Engineer: The site on this target, an archease domain-containing protein from Saccharopolyspora rectivirgula, mixes acidic and hydrophobic side chains across a strand and a neighboring helical surface. A binder has to cover the greasy patches without leaving carboxylates stripped of water and unpaired. Our candidate is a nanobody.

The target sequence is: MSEGFRLLPHTADVRFEAWGPTREACLAQAVRAFTATFAEVSGAHPDQRRSVVLDAEQDEQLLLAALDELVFLLDTEDAVPVDVSAERTDGGALLQLWTTSVRVLRSTGAAPKAVSLHGLQFSRENDEWRCSVTLDV

The starting nanobody is: QVQLQESGGGLVQAGGSLRLSCAASAAIFKNYAMGWYRQAPGKERAAAAAAAPNGDTDAADSVKGRFTISRDNAKNTVYLQMNSLKPEDTAVYYCAAIRDGPARRAYWGQGTQVTVSS

The two are predicted to dock like this:
């Protein structure tokens, strides 16, 4: 046997933490972290703004919904956020996303395919909001 | 910038008809349920009609038989045909795109005024 190949299983996860003085500030930092895991955003110019309303009974569901929408935009439109704002609403939050094509950004990592439920955390601790997120890449 | 573009509102006499249009991006149109909501003065926004991506439609009891929602997949546009209009149909009508999941995600249009005079 002088020639051959073998396929190896490959699973890579990327993790980040984010924080802020409010739930919405922390949520916005999580959106910024999402793109930063795989692309350089410094100097990026947005080409579209999107307003999405998130309704959730629990804070962790709100975070999951925000990040899952980012995966959706990447998958369906090649669009990624390069700027964000978040506001509290009665049912959850309103996100404003300034997006650009991922194709015009310098790649710095593997693009995420999904948000993992494992280890997903979003809560207030010591007068600070914090989250922990794992992305399947 | 808005992800949903509404048109077709206006002033109409009771018994008349209007057709509202809402254009969406291809991605939203294909993957989100599209619907029409309305908000009358002093009331909360309420569902009027909805069309799922699979083509299933539904309408609120108060407008059933008078309002018809339809989809034009070639133009990524949903329409609300409003017939036999009554003064109580006066409201701001909003197009919405909704996707369920662990939490609900929605895109909303800016709204179009419909006024039905006696």
């Amino acid at each position: 046997m002088s020639e051959g190949f073998r396929l190896l299983p490959h699973t890579a996860d990327v993790r980040f933490e984010a924080w802020g003085p409010t739930r919405e500030a922390c949520l916005a930092q999580a959106v910024r972290a999402f793109t930063a895991t795989f692309a350089e955003v410094s100097g990026a110019h947005p080409d579209q703004r999107r307003s999405v309303v998130l309704d959730a009974e629990q804070d962790e569901q709100l975070l999951l919904a925000a990040l899952d929408e980012l995966v959706f935009l990447l998958d369906t439109e090649d669009a990624v956020p390069v700027d964000v704002s978040a506001e509290r609403t009665d049912g959850g939050a309103l996100l404003q996303l300034w997006t650009t094509s991922v194709r015009v950004l310098r790649s710095t990592g593997a693009a995420p395919k999904a948000v993992s439920l494992h280890g997903l955390q979003f809560s207030r601790e010591n007068d600070e909001w914090r989250c922990s997120v794992t992305l399947d890449v | 910038q808005v992800q949903l573009q509404e048109s077709g509102g206006g002033l109409v006499q009771a018994g008349g008809s209007l057709r509202l249009s809402c254009a969406a991006s291809a991605a939203i149109f294909k993957n989100y349920a599209m619907g029409w909501y309305r908000q009358a003065p002093g009331k909360e926004r309420a569902a009027a009609a909805a069309a799922a991506p699979n083509g299933d439609t539904d309408a609120a009891d108060s407008v059933k038989g008078r309002f018809t929602i339809s989809r034009d997949n070639a133009k990524n546009t949903v329409y609300l045909q409003m017939n036999s209009l009554k003064p109580e149909d006066t409201a701001v009508y909003y197009c919405a795109a909704i996707r369920d999941g662990p939490a609900r995600r929605a895109y909303w249009g800016q709204g179009t005024q419909v006024t039905v005079s006696s």

How do the two meet?

Analyst: Every structure and outcome here is computed, and none has been tested experimentally. Numbering is sequential along each chain, with no antibody scheme. In the binder's CDR3 loop, Arg104 and Ala106 form backbone hydrogen bonds with the target strand at Asp55 and Val53. Binder Arg99 and Arg105 meet acidic residues on the helix, and CDR1 lies by target Phe72 and Glu77. Each step is compared with the parent, the best design so far.

Engineer: What does Y107M, at the end of CDR3, do?

Analyst: Computed binding goes down sharply. Tyr107 rests against target Ser51 and Val52 and hydrogen bonds to Glu69, linking strand and helix. With methionine, the binder has no reliable placement. Methionine is hydrophobic but offers neither a flat ring nor a hydroxyl, and either loss could matter.

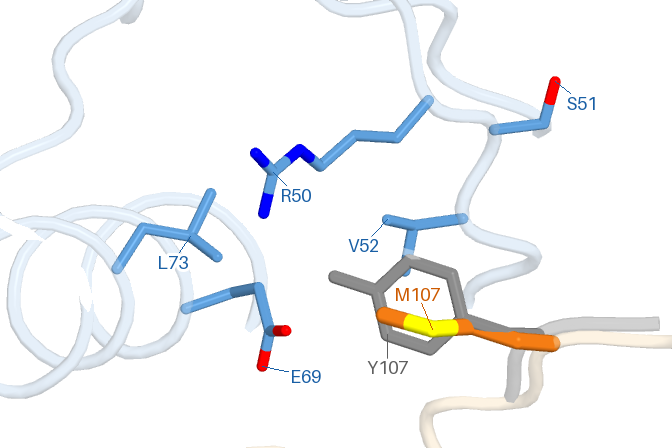
Y107M is shown near target Ser51, Val52 and Glu69, with the old side chain gray, the new one orange and target residues blue. Here and below, any dashes link polar atoms that lie close in one sampled model; the description keeps to bonds found in a majority of the models.

Engineer: And Y32W, in CDR1?

Analyst: That variant is predicted to bind far more weakly. Tyr32 hydrogen bonds to target Glu69 and touches Phe72, whereas the tryptophan version yields no trustworthy complex. The larger ring may not fit there, though that is an inference.

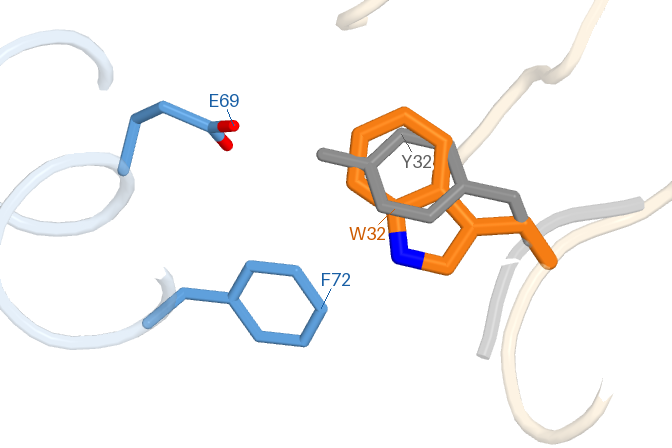
Y32W is shown with target Glu69 and Phe72.

Engineer: What about Y32I together with A103R in CDR3?

Analyst: The pair is computed to be strongly unfavorable. Isoleucine lacks the hydroxyl that reaches target Glu69, and arginine puts a long, charged chain where Ala103 nestles against target Ala56 and Gln61. The binding geometry becomes uncertain, and this step cannot separate the two edits.

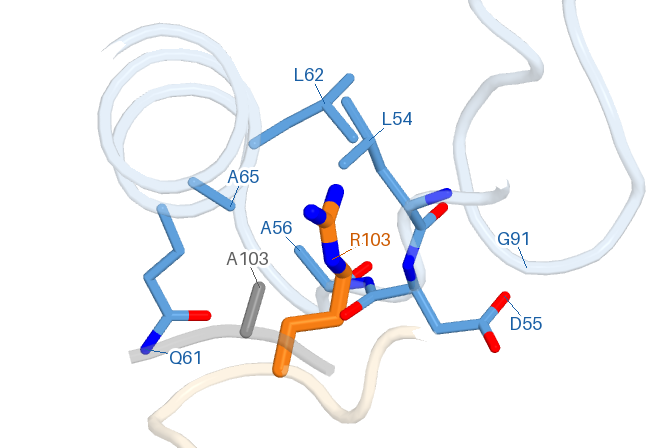
A103R is overlaid on the parent's pose, near target Asp55, Ala56 and Gln61.

Engineer: How do A27G in CDR1 and A106T in CDR3 fare together?

Analyst: Computed binding goes up, and both edits enter the parent. Ala27 lies against target Glu77, while Gly27 only grazes Phe72 and Thr76. Thr106 keeps the backbone hydrogen bond to target Val53. Elsewhere, binder Ala103 loses touch with Gln61, and Arg105 loses its hydrogen bond to the backbone of target Ala65. These contacts do not explain the gain. Threonine favors extended backbones and glycine may let CDR1 relax, but neither can be credited alone.

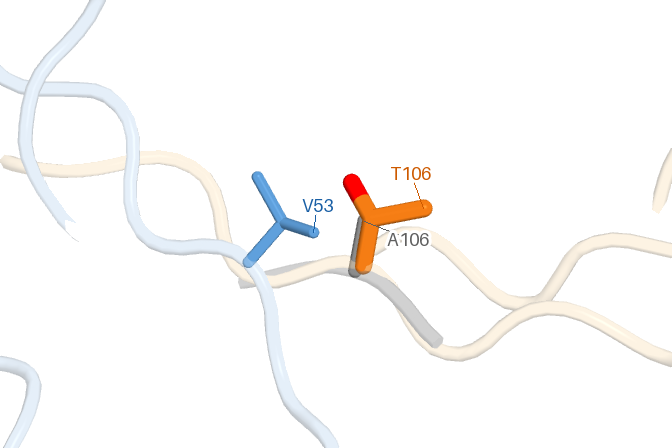
A106T is shown beside target Val53.

Engineer: From that parent, what does T106S do?

Analyst: Computed binding is essentially unchanged, so threonine stays. Serine makes the same backbone hydrogen bond to target Val53, which suggests that threonine's extra methyl group contributes little.

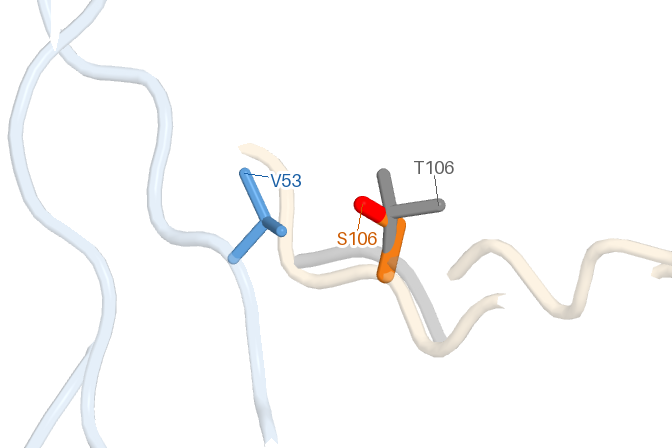
T106S is shown beside target Val53.

Engineer: And T106W at the same position?

Analyst: It is inferior by the score. Tryptophan keeps the backbone bond, leans on target Val53 and adds a hydrogen bond to Asp55, so the contacts alone would suggest a gain. Perhaps accommodating a bulky ring beside the paired strands costs more than those contacts return.

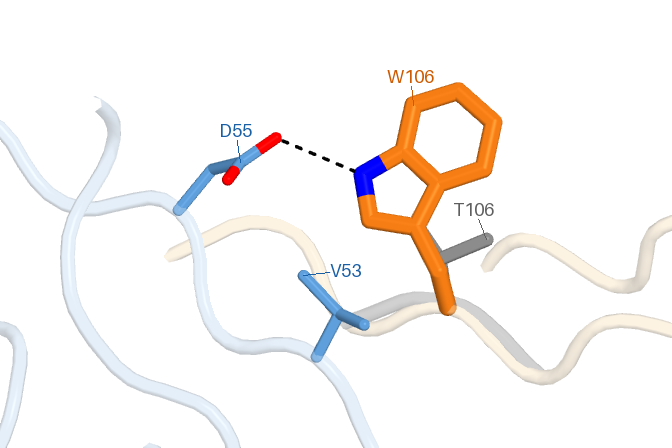
T106W is shown with target Val53 and Asp55.

Engineer: What happens with A103H?

Analyst: Computed binding drops steeply. In the parent, Ala103 sits against target Ala56, and with histidine no dependable arrangement emerges. A plausible reading is that this part of CDR3 passes too close to the target to admit a ring.

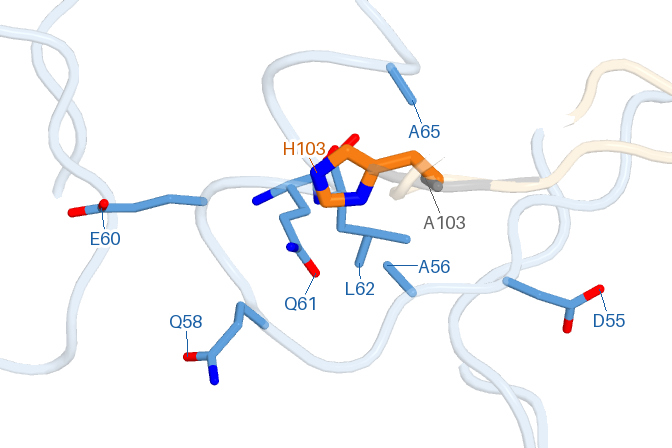
A103H is overlaid on the parent's pose, near target Asp55, Ala56, Gln61 and Ala65.

Engineer: How does T106F compare with the parent?

Analyst: It is predicted to bind much more weakly. The backbone bond to target Val53 survives, and the ring touches Val53 and Asp55. Unlike tryptophan, phenylalanine has no side-chain donor for that carboxylate, which may explain its larger penalty. Both aromatic residues trail threonine despite touching more of the target.

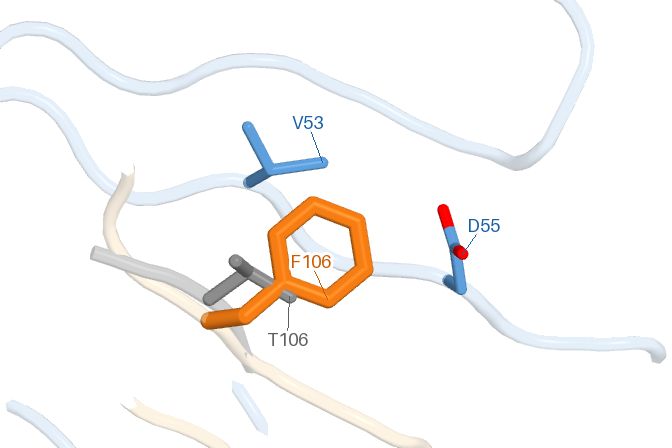
T106F is shown with target Val53 and Asp55.

Engineer: What comes of combining G27L and R105F?

Analyst: The combination is far inferior by the score. Arg105 suits this mixed surface: its chain runs along target Val52, Leu54 and Ala65, and its charged tip forms salt bridges with Asp68 and Glu69. Phenylalanine can imitate only the hydrophobic part. Leucine, meanwhile, adds bulk where Gly27 skims target Phe72 and Thr76. The variant cannot be placed with confidence. The lost charge is a reasonable suspect, but either edit could be responsible.

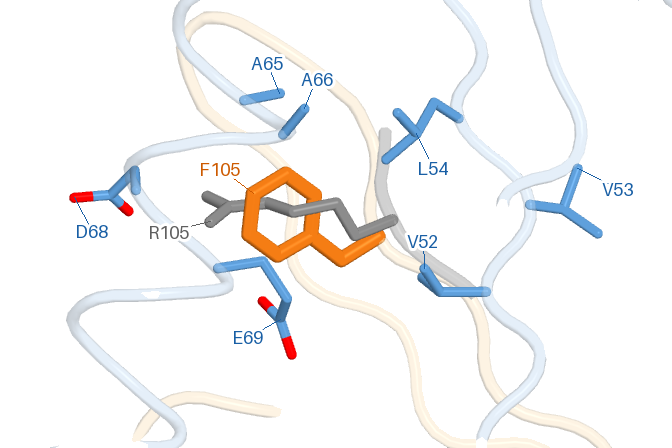
R105F is overlaid on the parent's pose, near target Val52, Leu54, Asp68 and Glu69.

Engineer: What about A103G?

Analyst: It is predicted to bind more tightly and becomes the parent. Alanine's contact with target Ala56 gives way to glancing contacts with Asp55, Ala56, Gln61 and Ala65. Binder Pro102 trades target Gln61 for Asp68, and Arg105 regains its hydrogen bond to the Ala65 backbone. Removing the methyl group, or freeing the backbone, seems to let the neighboring residues settle better.

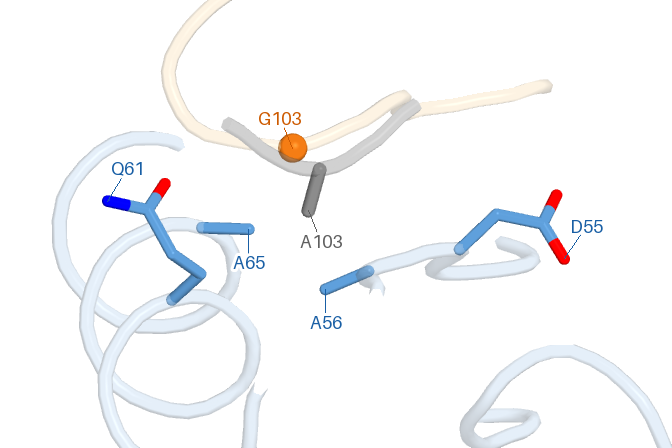
A103G is shown with target Asp55, Ala56, Gln61 and Ala65.

Engineer: And G103P together with R105G?

Analyst: That is computed to be highly unfavorable, with no convincing complex. Proline constrains the backbone where Gly103 brushes the target. Glycine at 105 removes both the hydrophobic stem and the charge that pairs with target Asp68 and Glu69. Either could disrupt the loop, and their effects are not separated.

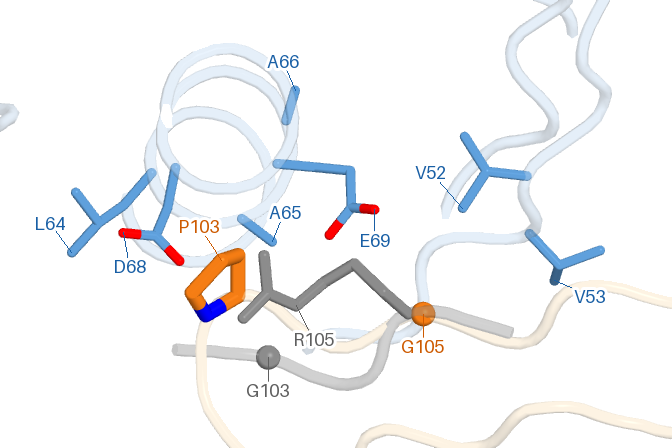
R105G and G103P are overlaid on the parent's pose, near target Val52, Ala65, Asp68 and Glu69.

Engineer: Back in CDR1, what does Y32S do?

Analyst: Computed binding goes up, so Ser32 is carried forward. Tyrosine's contacts with target Glu69 and Phe72 disappear, and serine makes no lasting contact of its own. Binder Arg99 also loses its salt bridge to target Asp68, and in this design it pairs with Glu69. Lost contacts do not explain a gain, but a small residue may leave Arg99 more room near Glu69. That would fit the poor results with tryptophan and, less clearly, isoleucine, although those arise in a different parent.

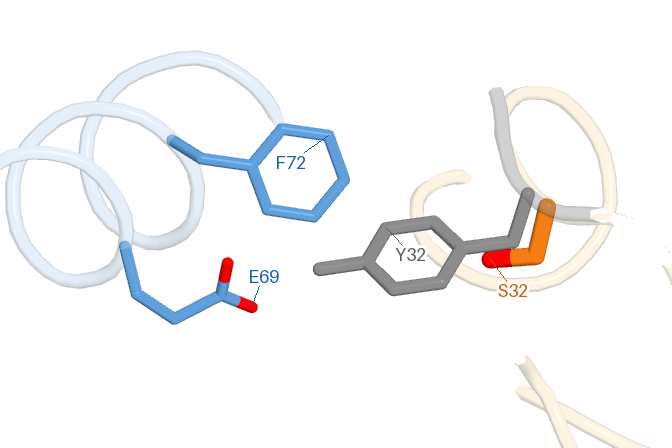
Y32S is shown with target Glu69 and Phe72.

Engineer: How does R99W, in CDR3, fare?

Analyst: The variant is predicted to bind far more weakly. Arg99 combines its salt bridge to target Glu69 with contact against Phe72. Tryptophan could in principle meet the aromatic ring, but it cannot balance the acid, and the binder no longer finds a well-defined position. Charge, shape or both probably matter.

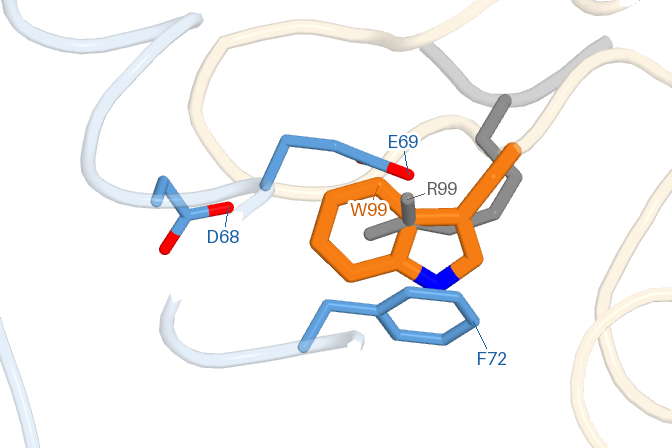
R99W is overlaid on the parent's pose, near target Asp68, Glu69 and Phe72.

Engineer: What if G103A puts the alanine back?

Analyst: Computed binding falls a long way. Alanine recovers its contact with target Ala56, but binder Ser25 loses a hydrogen bond to target Glu77, and Arg105 no longer lies snugly against Glu69. A single methyl group appears to shift the binder enough to affect distant contacts.

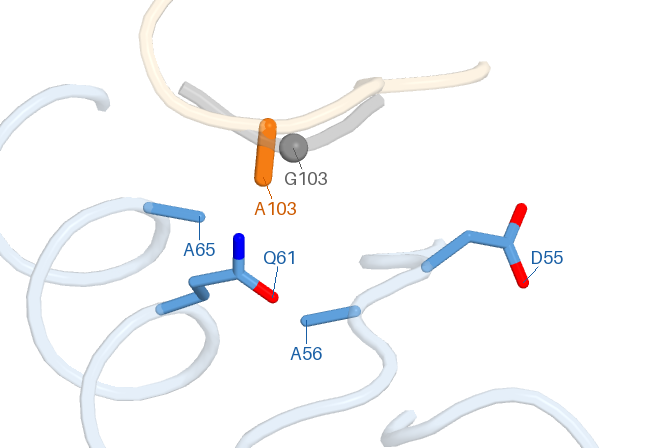
G103A is shown with target Asp55, Ala56, Gln61 and Ala65.

Engineer: And G103R?

Analyst: It is much inferior by the score. Gly103 makes only faint contact with target Asp55, Gln61 and Ala65, and arginine leaves the docking unresolved. Nearby acids might seem to invite a positive charge, but the alanine and histidine results suggest that space or backbone freedom matters more here.

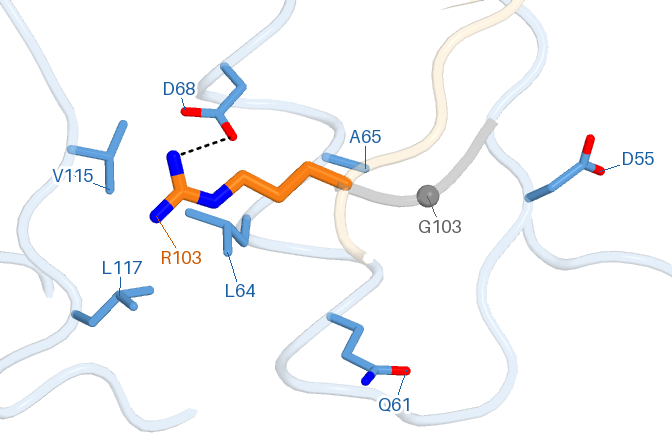
G103R is shown near target Asp55, Gln61, Leu64, Ala65 and Asp68.

Engineer: What does N31F do in CDR1?

Analyst: It is computed to be unfavorable, and the parent stays. Asn31 already touches target Phe72. Phenylalanine keeps that contact and reaches Thr76, while the backbone of binder Gly27 gains a hydrogen bond to target Glu77. The contacts do not account for the decline.

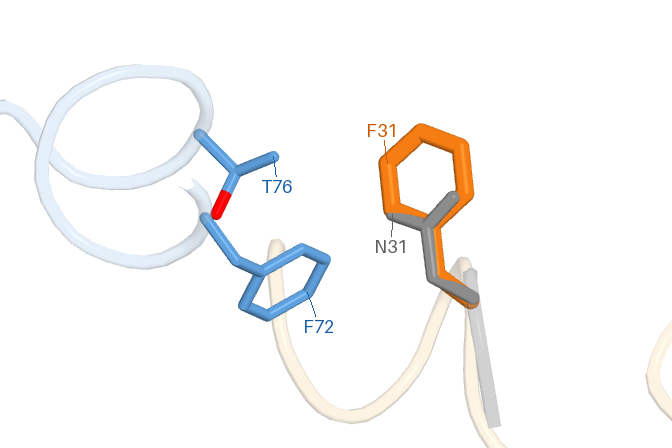
N31F is shown with target Phe72 and Thr76.

Engineer: Which design comes out best overall?

Analyst: The one carrying A27G, Y32S, A103G and A106T. It is far superior to the start by the score, and its interface is predicted with confidence.

Its sequence is: QVQLQESGGGLVQAGGSLRLSCAASAGIFKNSAMGWYRQAPGKERAAAAAAAPNGDTDAADSVKGRFTISRDNAKNTVYLQMNSLKPEDTAVYYCAAIRDGPGRRTYWGQGTQVTVSS

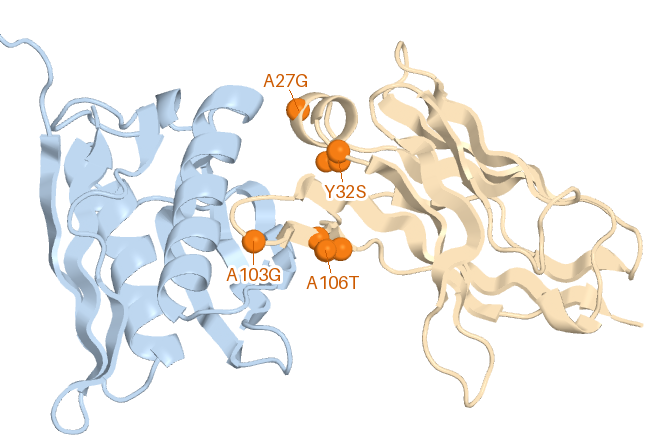
The final complex is shown with the target pale blue, the binder pale orange and the side chains that differ from the start as orange spheres.

Engineer: So what does this target want from a binder?

Analyst: The predictions favor a CDR3 that pairs with the strand and complements the acidic helix. The backbones of binder Arg104 and Thr106 hold target Asp55 and Val53, while Pro102 covers Leu64 and Asp68. Binder Arg99, Arg105 and Tyr107 each combine a polar interaction at target Glu69 with hydrophobic contact, Arg99 at Phe72 and the others at Val52. Single edits support keeping Arg99 and Tyr107, whereas the case for Arg105 rests on its contacts and on paired edits.

Around that core, the predictions favor small binder residues: glycine at 103, serine at 32, and threonine or serine at 106. Glycine at 27 is compatible, though its own contribution is unknown. They disfavor trading the arginines for aromatic rings, adding a side chain at 103, or placing bulky aromatics at 31, 32 or 106, even where these add contacts.